Target, a pentapeptide repeat protein from Cyanophyceae (possibly one domain of it): MPEVNSQQPINSAATLVENYAAGKRDFSKAELGNADLQGINLKGSDLSYADLSEANLSGANLRGTDLSFADLGQANLKDSDLRGALLMSANLRQADLKGTKLEKADYDRSTHFPKDFDPVKAGMQIKSEN
Starting binder, a nanobody numbered sequentially along the chain shown: DVQLVESGGGLVQPGGSLRLSCAASGRTFSSLAFGWFRQAPGKEREFVVAINSGGSTIDAVSLEGRFTISRDNAKNTVYLQINSLRPEDTAVYYCASPDEDVLPKRFNEHVVDYWGQGTLVTVSS

Computed backbone of the complex, before any changes:
Amino acid sequence: MPEVNSQQPINSAATLVENYAAGKRDFSKAELGNADLQGINLKGSDLSYADLSEANLSGANLRGTDLSFADLGQANLKDSDLRGALLMSANLRQADLKGTKLEKADYDRSTHFPKDFDPVKAGMQIKSEN
Amino acid sequence: DVQLVESGGGLVQPGGSLRLSCAASGRTFSSLAFGWFRQAPGKEREFVVAINSGGSTIDAVSLEGRFTISRDNAKNTVYLQINSLRPEDTAVYYCASPDEDVLPKRFNEHVVDYWGQGTLVTVSS
Repeated sequence: MPEVNSQQPINSAATLVENYAAGKRDFSKAELGNADLQGINLKGSDLSYADLSEANLSGANLRGTDLSFADLGQANLKDSDLRGALLMSANLRQADLKGTKLEKADYDRSTHFPKDFDPVKAGMQIKSEN
Repeated sequence: DVQLVESGGGLVQPGGSLRLSCAASGRTFSSLAFGWFRQAPGKEREFVVAINSGGSTIDAVSLEGRFTISRDNAKNTVYLQINSLRPEDTAVYYCASPDEDVLPKRFNEHVVDYWGQGTLVTVSS
């Protein structure tokens, strides 16, 4: 069963793994800057507004996650799976997206990508507020 | 792993109703969420409705509540009730599971781990 009393933002990789295994999926506003999250399974989670700046998310399973408004600046997302994720207004400046799967992930005009990244060629879908 | 077999498809008249079944086998049925997707000719597969073990459901807003999912844990079976059938409901209907009991915030094909082979529903025009 999900942990009922997890009311503060998640701020460590160990707590995140434990809560996900317990069935929790709401990790909005998590404070995971610089966290080592290599290979983590977070499929279907809400990570909206999370600080994931400089985090190591290489090889992570992020299918269908909500990363809207998340800070992924300088994060390592190499070989991660973001298919179907929400990246509305996310910060991906200087993130390493080599090998990342992004088919059908959503973005908007406020999503910030690394230099030389083409979201259309990655199969992403642009959305707008209006 | 999990195996899913759909049945109950066929030719139906507009305005009618149809109930599809999905028999699940393999891992513990009662610990998994299930959903229905459909694929009309020439279109991408789209989410219809899903249910978790506790009976909580989510559905695609565009389908106006005409699609109701239910489950019978004793029979390891998931059902899709389709009401007020329209010609645009003609599609192959697929049973699906994300291999977990948690309903994802966005239930699309990319969170699905197990698919059935599909059952064809044809609504006459």

Every structure and every binding outcome described here was computed, not measured at the bench.

### R106W with V111D

The first variant carried two edits in CDR3, the binder loop that makes most of the contacts. In the starting design, which was also the first working design, R106 packed against the target's L86. V111 packed on the target's K43 and held it with a backbone hydrogen bond. For the binder in complex with the target, the R106W, V111D variant was predicted to be a strongly affinity-reducing change, and the working design stayed as it was. The model found no placement reliable enough to show what W106 or D111 touched. One edit added bulk and the other put a charge where a nonpolar side chain had been; either could have done the harm, and the pair doesn't separate them.

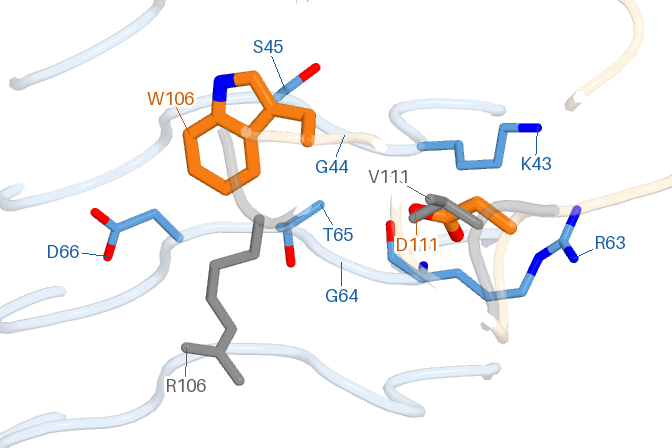
R106W and V111D laid onto the earlier design's pose, with the old side chains gray, the new ones orange and target residues K43, G44, S45, R63, G64, T65 and D66 blue. Each close-up shows one of several predicted models, with close polar atoms joined by dashes; the discussion ignores those that don't recur across predictions.

### E109R with H110F

E109 formed a salt bridge with the target's K104. Its neighbor H110 packed on R83, G84 and K104 and made a backbone hydrogen bond to R63. Binding to the target was examined for the E109R, H110F variant, and the predicted result was a large loss relative to the working design, so neither edit was kept. Again the predicted pose was too uncertain to read contacts from. A plausible reason is charge: R109 would bring a positive side chain to a spot where E109 had met a positive lysine.

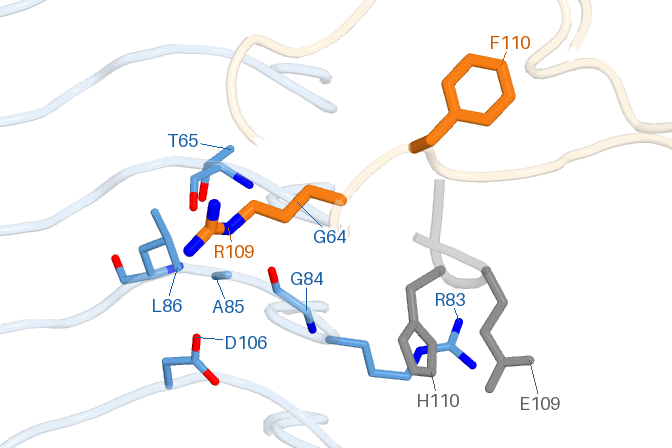
E109R and H110F laid onto the earlier design's pose, near target residues G64, T65, R83, G84, A85, L86 and D106.

### H110E with V111E

This variant placed two acids side by side. H110 still had its contacts with R63, R83, G84 and K104, and V111 its packing and backbone hydrogen bond at K43. Variant H110E, V111E, target affinity versus the working design: predicted much lower. Both edits were dropped. No dependable set of new contacts emerged. With basic target residues on hand, acids might look well suited, so the inference is that opposite charge alone was not enough here.

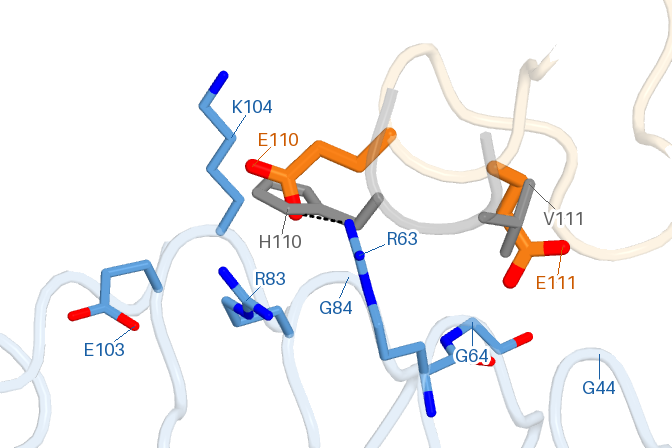
H110E and V111E, with target residues G44, R63, G64, R83, G84, E103 and K104.

### H110F

Here H110F was made alone, replacing the histidine that packed on R83, G84 and K104 and bonded to R63 through its backbone. For the binder in complex with the target, the H110F variant was predicted to be an affinity-enhancing change, by a plain margin, and F110 joined the working design. The listed contacts were the same as before, backbone hydrogen bond included. The gain may therefore lie in the quality of the packing, since phenylalanine offers a less polar aromatic face. The result also suggests that H110F by itself was not what sank the earlier pair with E109R.

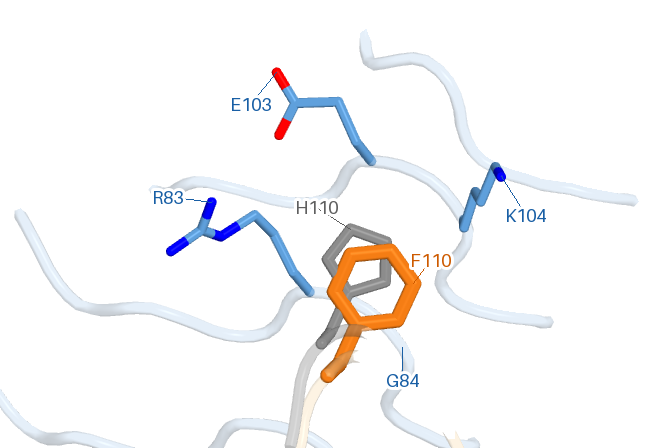
H110F, with target residues R83, G84, E103 and K104.

### R106K with V111E

In the updated working design, R106 packed on L86 and its side chain also hydrogen-bonded to the backbone of G84. V111 kept its packing and backbone bond at K43. Binding to the target was examined for the R106K, V111E variant, and the predicted result was a plain loss relative to the working design, which went forward unchanged. K106 still packed on L86 but lost the bond to G84; E111 kept the backbone bond to K43 but lost the packing. Each edit gave up one contact, so the loss could belong to either or both.

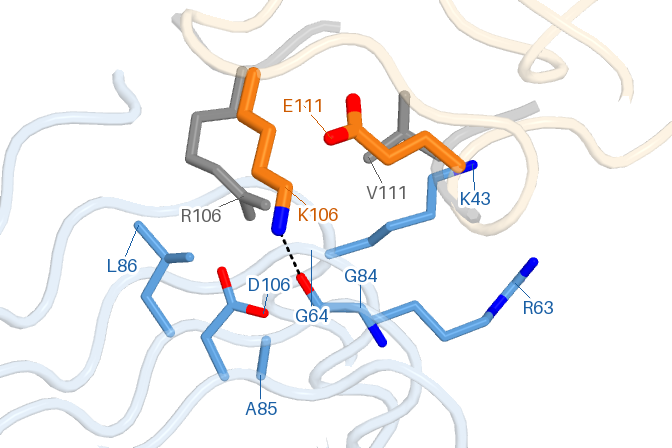
R106K and V111E, with target residues K43, R63, G64, G84, A85, L86 and D106.

### E100P with V102L

E100 formed a salt bridge with the target's R25, and V102 packed on G23 and R25. Variant E100P, V102L, target affinity versus the working design: predicted lower. Neither edit was adopted. P100 packed on Y20 instead of pairing with R25, L102 kept only R25, and D99 gained a backbone hydrogen bond to K43. Losing the charge pair may have cost something, but the effect of V102L was not separated from it.

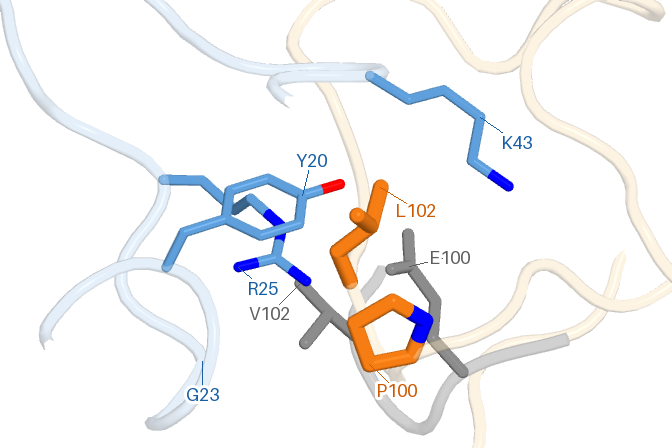
E100P and V102L, with target residues Y20, G23, R25 and K43.

### D113Y

D113 sat between two basic target residues, K43 and R63, and made salt bridges with both. For the binder in complex with the target, the D113Y variant was predicted to be a strongly affinity-reducing change, and D113 was retained. No trustworthy pose came back for Y113. The likely reason is that a neutral tyrosine cannot replace an acid that answers two positive charges.

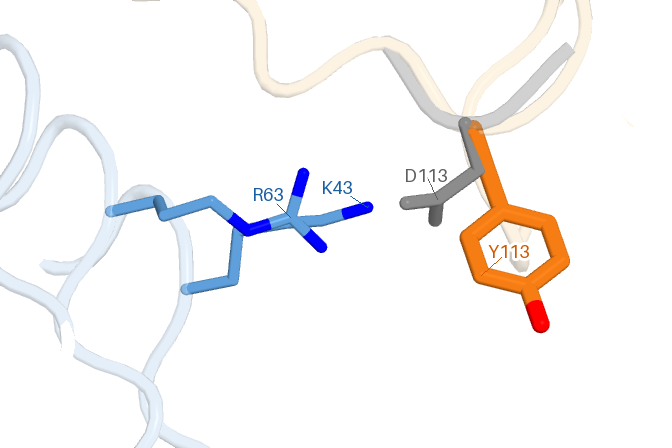
D113Y laid onto the earlier design's pose, with target residues K43 and R63.

### P98Y

P98 contributed a backbone hydrogen bond to K43. Binding to the target was examined for the P98Y variant, and the predicted result was a loss relative to the working design, so P98 remained. Y98 had no lasting contact with the target. Elsewhere the binder's K105 gained a backbone-to-backbone hydrogen bond with G44 and packing on D46, while R106 gained a salt bridge with the target's D106. These additions evidently did not compensate, and the contacts alone don't say why.

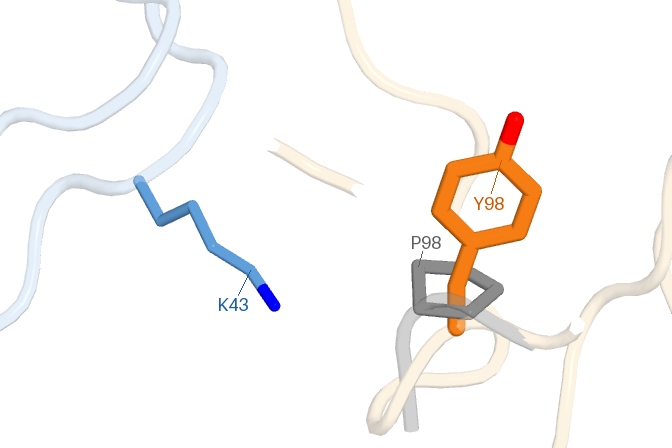
P98Y, with target residue K43.

### E109T

This variant returned to E109 and its salt bridge with K104, now with a single edit. Variant E109T, target affinity versus the working design: predicted much lower. E109 was kept. T109 made no steady contact with the target, and the binder's K105 also lost its salt bridge with D46. Threonine is both shorter than glutamate and uncharged; either difference might matter, and this variant could not tell them apart.

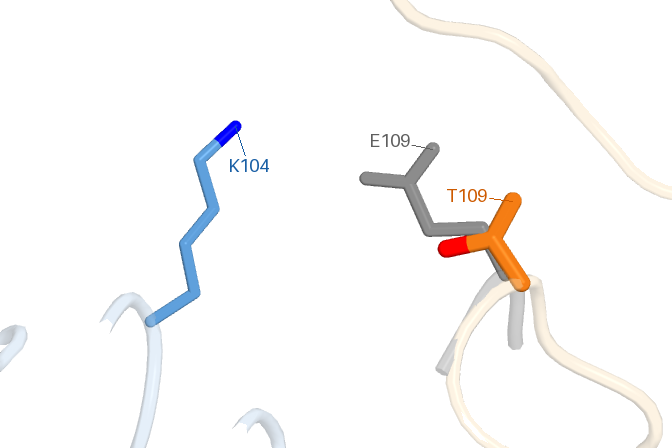
E109T, with target residue K104.

### V102W with V111D

V102 packed on G23 and R25, and V111 packed on K43 and bonded to it through the backbone. For the binder in complex with the target, the V102W, V111D variant was predicted to be a strongly affinity-reducing change, and both valines stayed. The model again gave no pose firm enough to interpret. V111D had now appeared in two pairs with large predicted losses, which raises suspicion about an acid there, though the bulk of W102 is an equally open explanation.

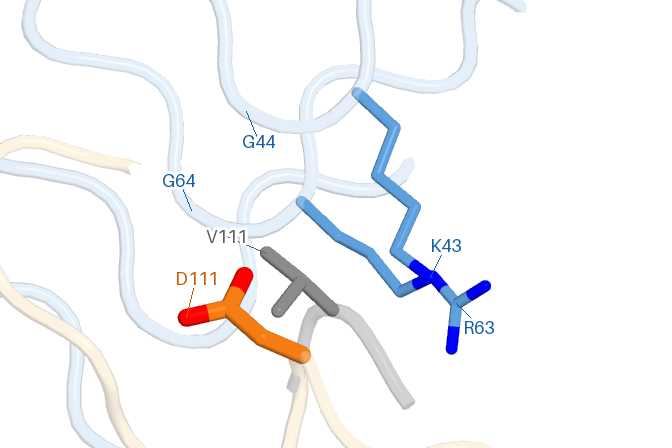
V111D, with target residues K43, G44, R63 and G64.

### P98A with E100P

E100P came back, this time beside P98A. P98 still offered its backbone hydrogen bond to K43, and E100 its salt bridge with R25. Binding to the target was examined for the P98A, E100P variant, and the predicted result was a plain gain over the working design, so both edits were carried forward. A98 made only marginal contact with K43, and P100 packed on Y20. D99 took up a backbone hydrogen bond to K43, and D101 one to R25. V102 shifted its packing from R25 to K43, and K105 lost its salt bridge with D46. The loop seems to have exchanged charge pairs for other contacts, but the gain belongs to the two edits together.

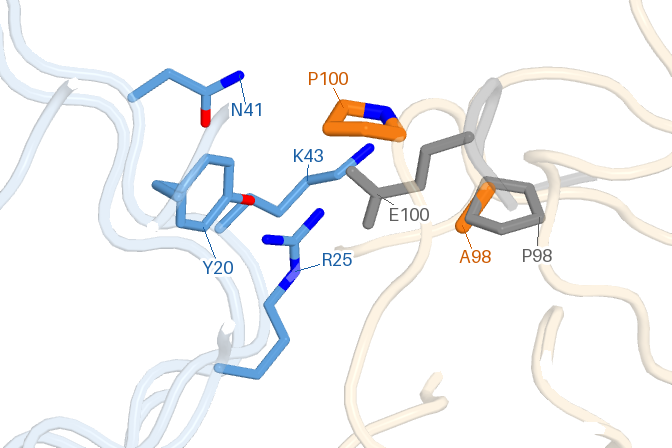
P98A and E100P, with target residues Y20, R25, N41 and K43.

### E109Q

E109 still held its salt bridge with K104 in the new working design. Variant E109Q, target affinity versus the working design: predicted similar. With no advantage shown, E109 was retained. Q109 only grazed K104, so the charge pair was gone at little predicted cost. Glutamine is close to glutamate in size and remains polar, which may be why it was tolerated where the smaller threonine was not, although the two were tried in different backgrounds.

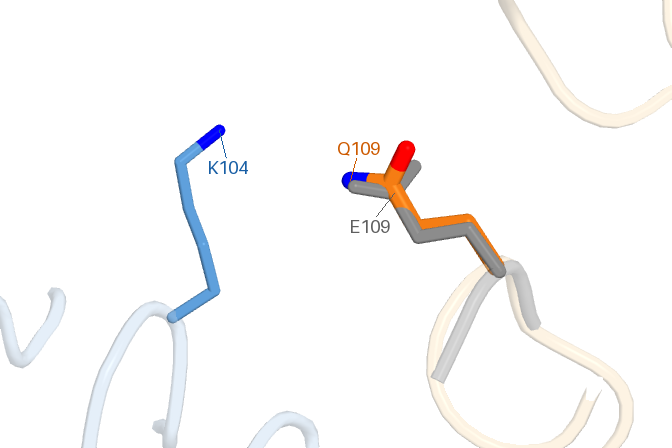
E109Q, with target residue K104.

### P100G

P100, recently introduced, packed on the target's Y20. For the binder in complex with the target, the P100G variant was predicted to be an affinity-reducing change, and the proline stayed. G100 made slight contact with G23 and R25. The backbone bonds of D99 and D101 moved to R25 and G23, V102 lost its packing on K43, and R106 gained packing on D66. Glycine has no side chain to set against Y20, which probably contributed to the loss.

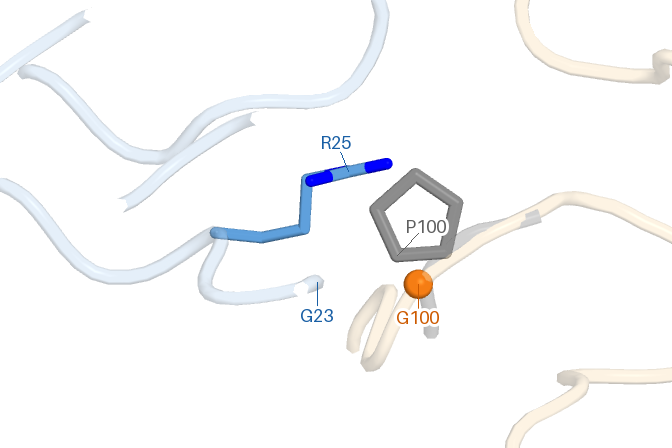
P100G, with the old binder laid onto the new pose and target residues G23 and R25.

### L103W

L103 packed on R25, S45 and D46 and shared a backbone-to-backbone hydrogen bond with G44. Binding to the target was examined for the L103W variant, and the predicted result was a large loss relative to the working design, which kept its leucine. W103 retained little more than a faint touch on G44. Tryptophan is much larger, and the likely reading is that this site had no room for it.

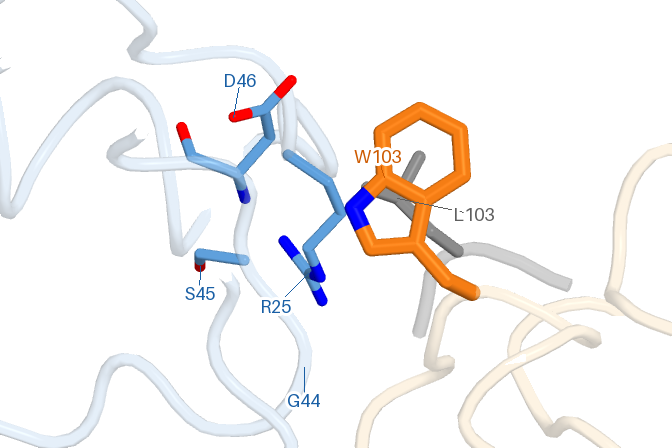
L103W, with target residues R25, G44, S45 and D46.

### D101N with F110L

D101 made a backbone hydrogen bond to R25. F110 packed on R83, G84 and K104 and bonded to R63 through its backbone. Variant D101N, F110L, target affinity versus the working design: predicted much lower. Both original residues were kept. No reliable contacts could be read for N101 or L110. Leucine lacks the aromatic ring of F110 and asparagine lacks the charge of D101, so either edit may have been responsible.

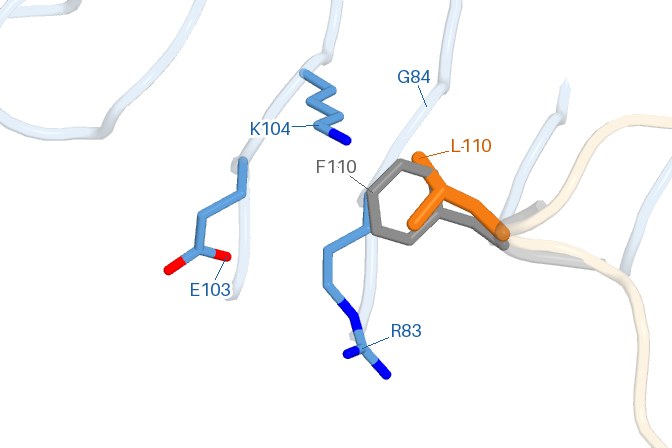
F110L, with target residues R83, G84, E103 and K104.

### D99E

D99 held K43 through a backbone hydrogen bond. For the binder in complex with the target, the D99E variant was predicted to be an affinity-reducing change, and D99 was kept. E99 made the same backbone bond, so the contacts do not explain the loss. The added length of glutamate is the only obvious difference.

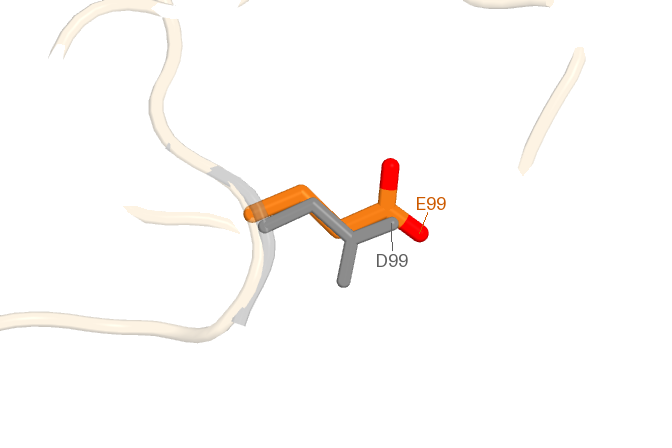
D99E, where no target residue is close enough to be drawn.

### The final design

The best design overall carried H110F, P98A and E100P, and its predicted affinity was far better than the starting design's.

Final binder: DVQLVESGGGLVQPGGSLRLSCAASGRTFSSLAFGWFRQAPGKEREFVVAINSGGSTIDAVSLEGRFTISRDNAKNTVYLQINSLRPEDTAVYYCASADPDVLPKRFNEFVVDYWGQGTLVTVSS

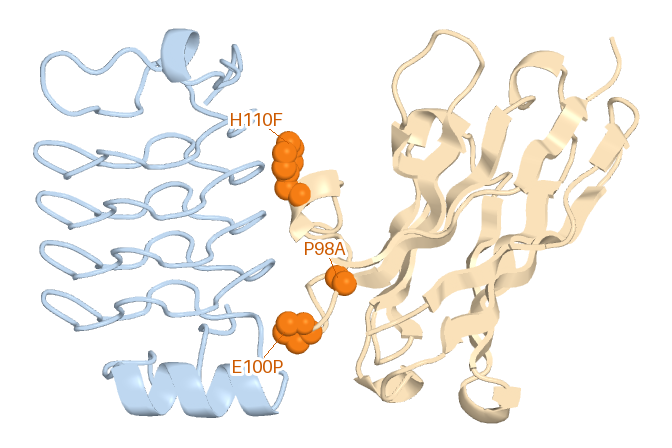
The whole final complex, with the target pale blue, the binder pale orange and the side chains that differ from the start shown as orange spheres.

### What this target wants from a binder

The predictions favor a CDR3 that meets a largely basic surface with a few well-placed acids and snug nonpolar packing. D113 should stay acidic, facing K43 and R63; the neutral tyrosine fared far worse. At 109, opposite K104, glutamate or glutamine served about equally, threonine did poorly, and arginine failed in a pair. Position 110 favors phenylalanine against R83, G84 and K104; leucine and glutamate there appeared only in losing pairs.

Proline at 100 suits Y20 better than glycine, and was beneficial alongside alanine at 98, where tyrosine was unfavorable. Leucine at 103 should not be enlarged to tryptophan. Valine is the safer choice at 111 and 102, and arginine at 106, where it reaches the backbone of G64 and G84 and packs on L86; their replacements lost every time, but always in pairs. Aspartate is preferred at 99, and tentatively at 101. Above all, avoid extra bulk in the middle of the loop, and don't count on added acids to help merely because the target is basic.